Scientist: The target is a cyclophilin TM1367-like domain-containing protein from Hyphomicrobiales: MKLILNMAGRDTCAIEIWEDRYPAVAEALRKILPVTSIAQHGKIVGDLLYFCLPVVMPNEKPQTLTEICKERRAAKGTAGGSVCFYGPRQQICIYYGDDVSPEPFELSYCGEIIEGATEMELAAVKTWTSPGVPLTLRLA

The starting design is a 67-residue minibinder: SSFERRDRKADARALKRILRQVEAQIPYLEEAVSHDSDSGWLRFQLRQIKRGYKYVQRLLRKVEREA

The predicted pose of the binder on its target:
Amino acid sequence: MKLILNMAGRDTCAIEIWEDRYPAVAEALRKILPVTSIAQHGKIVGDLLYFCLPVVMPNEKPQTLTEICKERRAAKGTAGGSVCFYGPRQQICIYYGDDVSPEPFELSYCGEIIEGATEMELAAVKTWTSPGVPLTLRLA
Amino acid sequence: SSFERRDRKADARALKRILRQVEAQIPYLEEAVSHDSDSGWLRFQLRQIKRGYKYVQRLLRKVEREA
Repeated sequence: MKLILNMAGRDTCAIEIWEDRYPAVAEALRKILPVTSIAQHGKIVGDLLYFCLPVVMPNEKPQTLTEICKERRAAKGTAGGSVCFYGPRQQICIYYGDDVSPEPFELSYCGEIIEGATEMELAAVKTWTSPGVPLTLRLA
Repeated sequence: SSFERRDRKADARALKRILRQVEAQIPYLEEAVSHDSDSGWLRFQLRQIKRGYKYVQRLLRKVEREA
């Protein structure tokens, strides 16, 4: 399942959602896409950009953030580029870099950035100092 | 594709501006930390800001190579 993230009126990156492993997340997204939201920066957690979606469901196949970062670093050499769904706050969490605080909370590690990683990093850093950035998420 | 590289010189200028903004705040945050030993929350926030500063420095070097 391929998505396009548009930040501040510009198509910024493409995201893949692994619907074979996360069918409930993929189904929930299909029901609400295209969607508008507001990006916030989670610098307390590290290299985190997040936004809310109108999706009310528990985490699917939950893993701790520590486990997710370990898995991704082993596979890709960095935690950066991971896309997670956080059910407790109805959020998509994009970890755009490798600086991720070890936290015990759990998420659904449901996808990754597949194109536009540098553009995403630039948009995320700008969101850190100027938070509340309008965005849209849509099927490719 | 709308993911194509833009003006990397403009991107570098924007990142340098962010670095100056963050760098200017650090002495004030260090002063605040020196007066608040009870929670550790300000120390944690300062640590995270400094890590973010280093990240932006790395991103700036990446962008400058592409300029």

How do they meet?

Colleague: Binder F3, in the N-terminal loop, rests against the target's strands. The binder's first helix lies along target L122, V125, K126, W128 and T129. Its second runs from the target loops bearing I44 and D99 to that same helical surface. All structures and binding effects here are computed and would need experimental confirmation.

Scientist: Take each mutant against the best design so far. Does R5P make the association less stable?

Colleague: No, it is predicted to become more stable, and R5P is kept. The binder's loop arginine has no lasting target contact, while proline just brushes target R10 and E119. Those contacts explain little; proline may help by restricting the loop's flexibility.

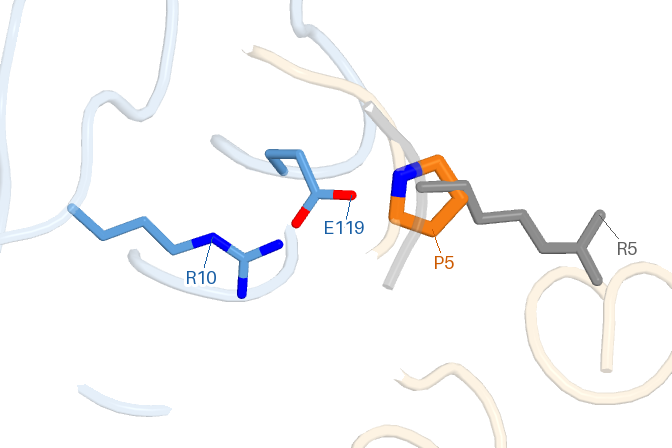
Binder R5P beside target R10 and E119, with the old side chain gray, the new one orange and target residues blue. In every panel, a dashed line is a polar contact in that particular model; the description keeps to bonds found in a majority of the models.

Scientist: Say we engineer S1H and F3Y into that loop. Gain, loss, or no real change?

Colleague: A predicted loss, so neither stays. Histidine reaches target I4. Tyrosine keeps phenylalanine's contacts with target I4, D11 through A14 and E115, but loses G116. Its hydroxyl may fit poorly, though the histidine could also be responsible.

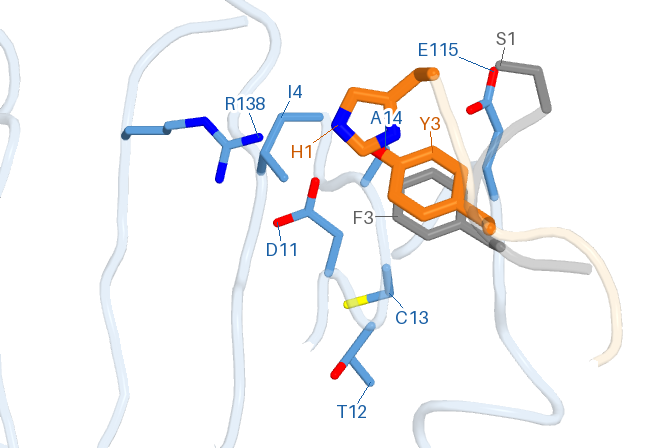
Binder F3Y and S1H with target I4, D11 through A14 and E115.

Scientist: Do I18Q, V22F and V63T together favour binding or disfavour it?

Colleague: They strongly disfavour it in the predictions. In the first helix, glutamine trades isoleucine's packing against target V125, K126 and T129 for a hydrogen bond to T129, while phenylalanine extends from target W128 to T129. In the second, threonine loses a faint contact with target L122. Binder R8 also loses its salt bridge to target E119. Disturbed hydrophobic packing is a plausible cause.

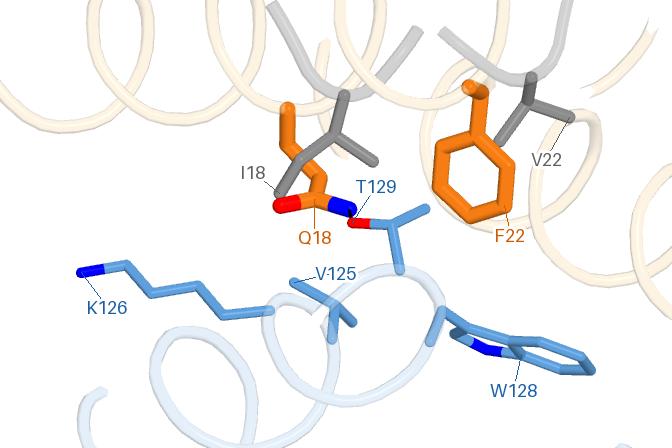
Binder I18Q and V22F with target V125, K126, W128 and T129.

Scientist: What happens to affinity with F3G, R8N and L59R?

Colleague: Predicted affinity falls sharply, and no reliable bound arrangement emerges. The binder gives up its ring against the strands, the charge that pairs with target E119, and a second-helix leucine against target E121, L122 and V125. Any of these could matter.

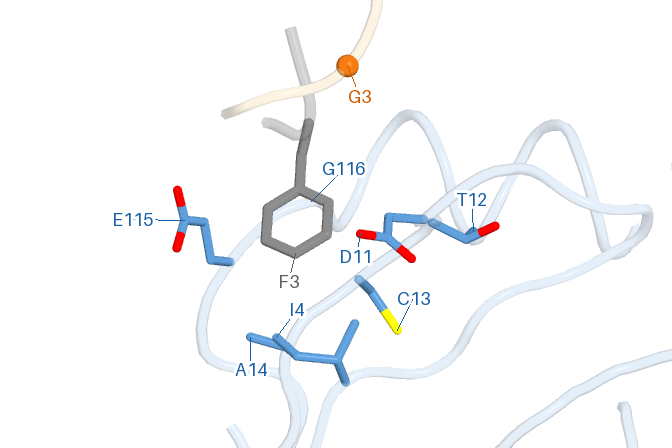
Binder F3G, laid onto the earlier design's pose, with target I4, D11 through A14, E115 and G116.

Scientist: Quick check on V22N with Y53D: gain, loss, or wash?

Colleague: A large computed loss. Both binder positions still meet target W128, position 53 only faintly, as before. Polar and charged groups may be costly to shield from water beside that ring. Binder I18 also loses target T129, and binder W41 loses target I44.

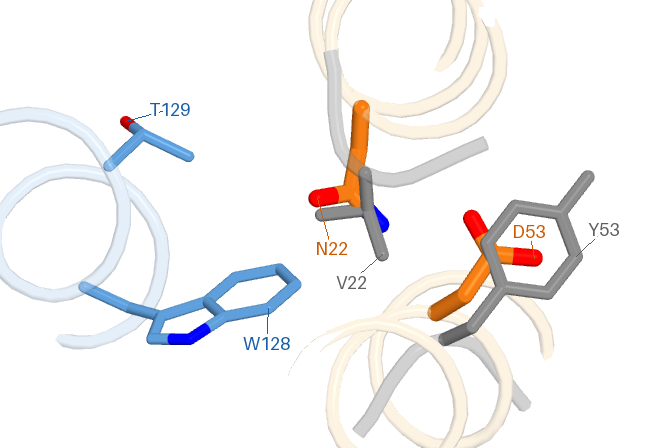
Binder V22N and Y53D near target W128 and T129.

Scientist: Do F3W, E4Q and R6W make the binder stickier?

Colleague: No, it is modelled as about equally sticky, so only R5P carries forward. Binder W3 loses target I4, C13, A14 and E115 but hydrogen-bonds to the backbone of target D11 and T12. Binder W6 removes a positive charge near target R10 and reaches T12, E119 and L122, while position 4 loses only glancing contacts. Gains and losses may cancel.

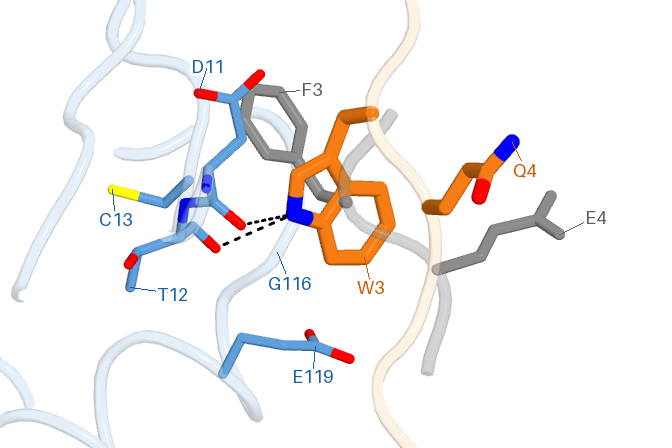
Binder F3W and E4Q with target D11, T12, G116 and E119, the old binder laid onto the new pose.

Scientist: Does F3Y with L59A make the association less stable?

Colleague: Yes, far less stable by prediction, with no dependable placement on the target. Alanine is probably too short to replace leucine against target E121, L122 and V125. The earlier F3Y mutant suffers less, which points toward binder L59 without isolating it.

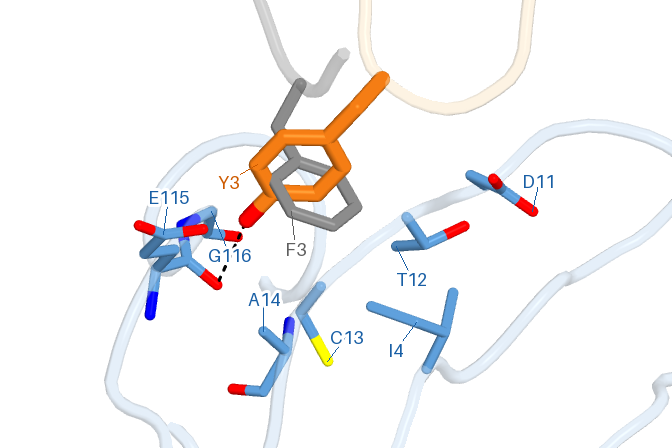
Binder F3Y with target I4, D11 through A14, E115 and G116.

Scientist: Say we put F44N into the second helix. Gain, loss, or no real change?

Colleague: No real change in predicted binding, and it isn't adopted. Asparagine loses the ring's contact with target I44. Binder W41 and Q45 still cover that residue, which may make the ring dispensable.

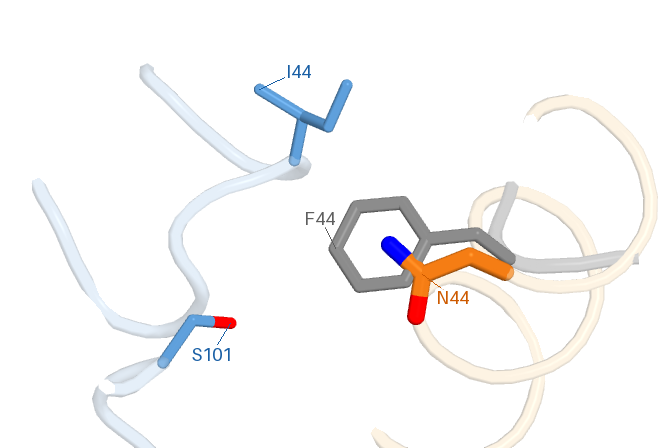
Binder F44N near target I44 and S101.

Scientist: Do F3N, F44T and Y55K favour binding or disfavour it?

Colleague: They are predicted to disfavour it. Binder N3 and T44 make no stable contact where the rings did. In the second helix, K55 forms salt bridges with target D47 and D99 but gives up tyrosine's contacts with target Y96, E121 and V125. The new charge pairs apparently cannot repay the combined loss of packing.

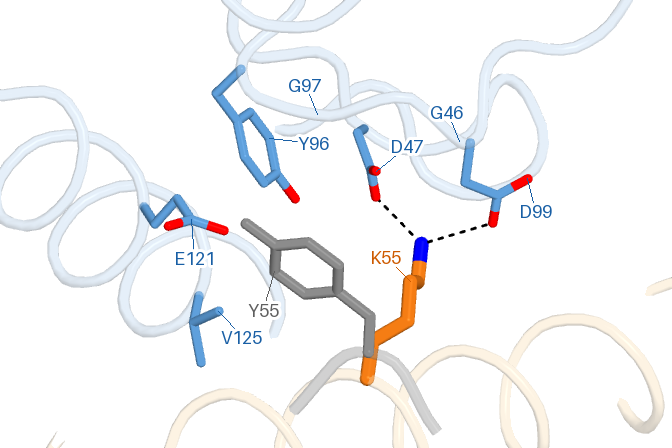
Binder Y55K with target D47, Y96, D99, E121 and V125.

Scientist: What happens to affinity when S2A and Q48K are introduced?

Colleague: Computed affinity rises, and both join R5P. Like glutamine, binder K48 touches target I44 and hydrogen-bonds to S101. Its backbone partner shifts from target I44 to V45, and it adds a salt bridge to D99. A long, positive side chain plausibly suits this loop site. However, binder A2 now grazes target E115 and binder I49 meets target W128, so the credit may be shared.

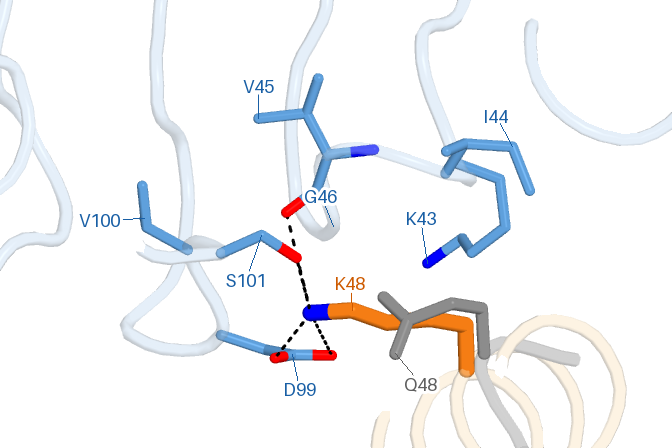
Binder Q48K with target I44, V45, G46, D99 and S101.

Scientist: Quick check on E4P, R51N and Y55F: gain, loss, or wash?

Colleague: A predicted gain, and all three are kept. Binder N51 replaces a salt bridge to target D99 with a hydrogen bond, while binder K48 still supplies the charge. Binder F55 loses the hydrogen bond to target E121 but stays against Y96, E121 and V125. Binder P4 only skims target E119, as glutamate does, but may ease repulsion and steady the loop, where the backbone of binder A2 now bonds to target E115. Their separate contributions are unknown.

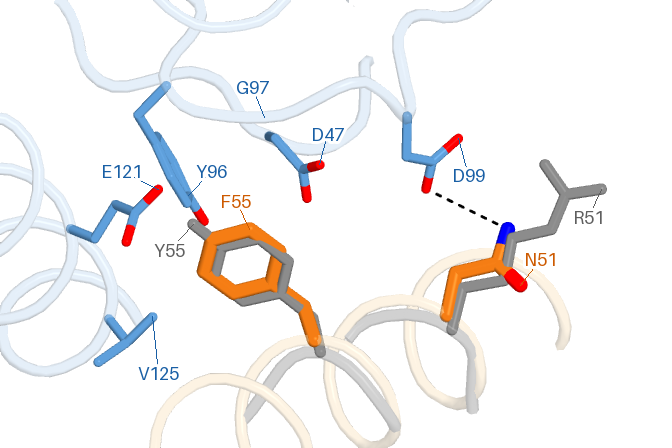
Binder Y55F and R51N with target Y96, D99, E121 and V125.

Scientist: Do F44Q, K48Y and F55L make the binder stickier?

Colleague: No, it is expected to be less sticky. Binder Y48 lies broadly across the target loops but loses the salt bridge to target D99 and the bond to V45's backbone. Binder L55 retains only target Y96, and binder Q44 lets go of target I44. Lost charge pairing and reduced packing may both contribute.

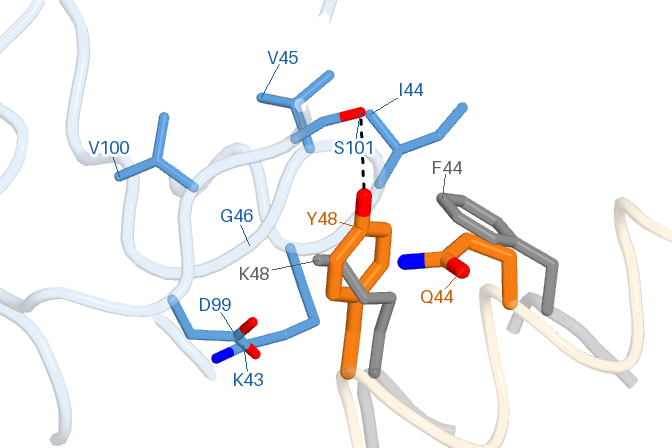
Binder K48Y and F44Q with target K43 through G46, D99 and S101.

Scientist: Does R6G make the association less stable?

Colleague: No, predicted stability is about the same, and arginine stays. Glycine removes a like charge beside target R10, but also most of the contact there, and binder A2 loses its bond to target E115. These effects may offset each other.

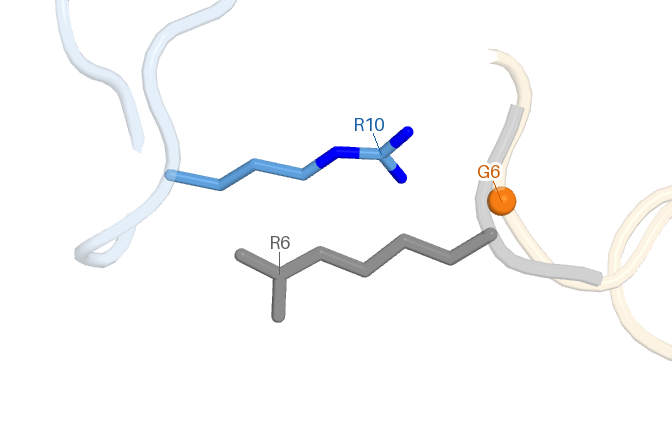
Binder R6G beside target R10.

Scientist: Say we introduce Q21T and F44Y. Gain, loss, or no real change?

Colleague: No real change is predicted, so neither is kept. Threonine loses a marginal first-helix contact with target T129. Tyrosine stays against target I44 and adds hydrogen bonds to its backbone and to S101, without evident benefit.

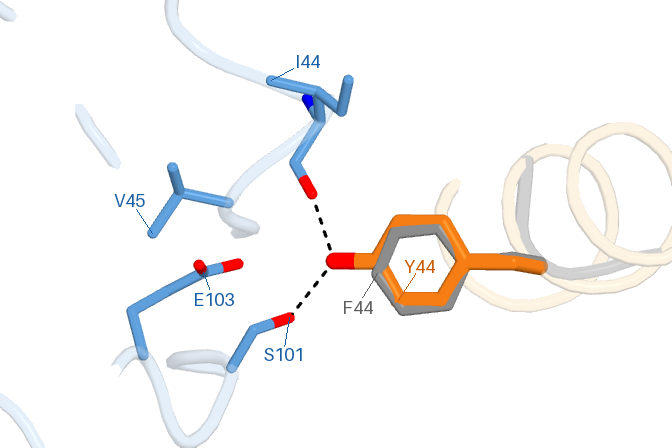
Binder F44Y with target I44, V45, S101 and E103.

Scientist: Do S1H, F3V and K48L favour binding or disfavour it?

Colleague: They disfavour it, as modelled. Binder H1 only grazes target D11, and binder V3 leaves the ring's site for target E119. Binder L48 still touches target K43 and I44 but cannot make lysine's polar bonds to V45, D99 and S101. Both regions are plausibly weakened.

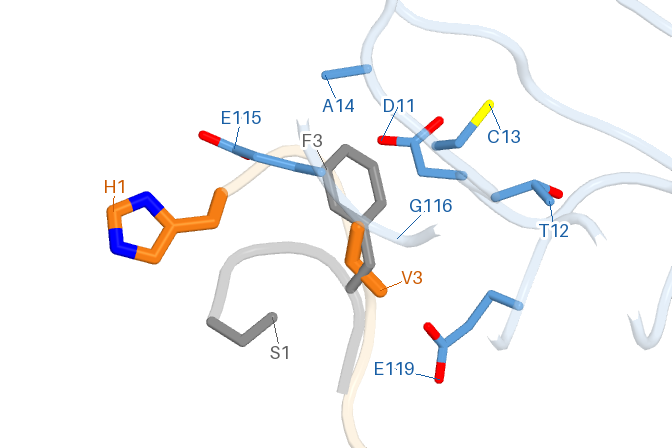
Binder F3V and S1H with target D11 through A14, E115, G116 and E119.

Scientist: What happens to affinity with N51T?

Colleague: Predicted affinity holds steady, and asparagine stays. Threonine still touches target D99 without the hydrogen bond, suggesting that this bond contributes little.

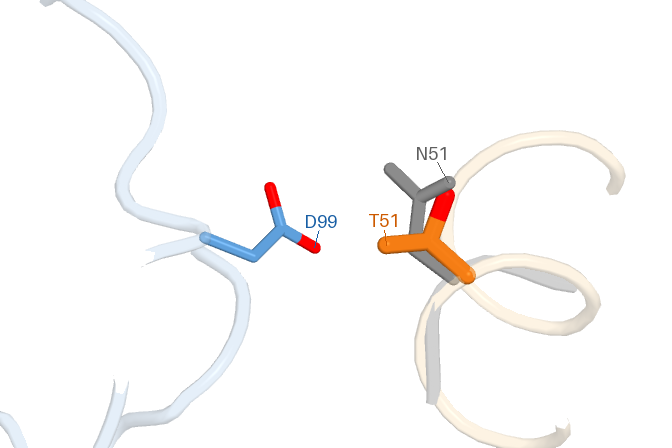
Binder N51T beside target D99.

Scientist: Quick check on A2K with K48R: gain, loss, or wash?

Colleague: A computed wash, so neither carries forward. Binder position 2 bonds to target E115 through its backbone, which lysine preserves. Binder R48 loses target I44 and V45 but keeps the D99 salt bridge and S101 hydrogen bond, so either positive side chain seems workable.

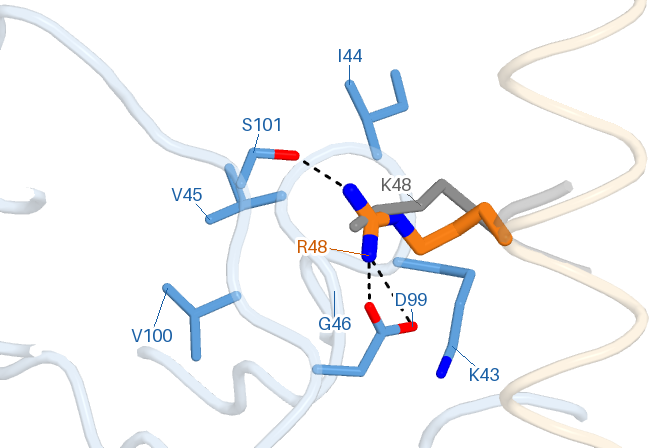
Binder K48R with target K43 through G46, D99 and S101.

Scientist: Does F44Y alone make the binder stickier?

Colleague: No, it is predicted to be about equally sticky, and phenylalanine stays. Tyrosine again bonds to target S101 and the I44 backbone, while binder Q45 loses target I44. The new bonds may merely replace bonds to water.

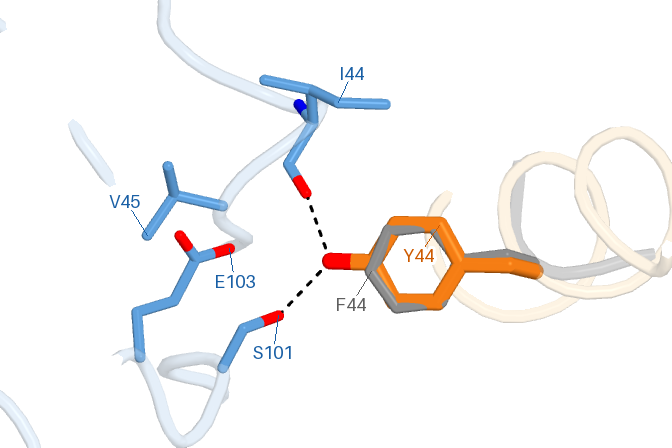
Binder F44Y near target I44, V45, S101 and E103.

Scientist: Which design is best overall?

Colleague: The one carrying S2A, E4P, R5P, Q48K, R51N and Y55F. It is predicted to bind far better than the start, with a confidently modelled interface: SAFPPRDRKADARALKRILRQVEAQIPYLEEAVSHDSDSGWLRFQLRKIKNGYKFVQRLLRKVEREA

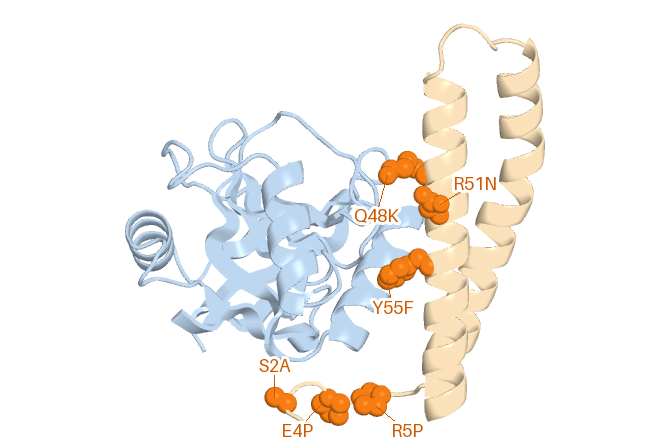
The final complex, with the target pale blue, the binder pale orange and side chains that differ from the start as orange spheres.

Scientist: What does this target want from a binder?

Colleague: The predictions favour phenylalanine at binder position 3 against the target's strands, followed by prolines; tryptophan is tolerated there alongside other loop changes. They favour hydrophobic binder I18, V22, F55 and L59 along the target helix bearing L122, V125 and W128, and lysine or arginine at binder 48 to pair with target D99. Binder positions 6, 44 and 51 are more forgiving.

They argue against shrinking binder positions 3, 55 or 59, putting polar groups on the hydrophobic helical face, or removing the charge at 48, although those lessons come from combined changes. Extra hydrogen bonds at binder 44 bring no predicted gain.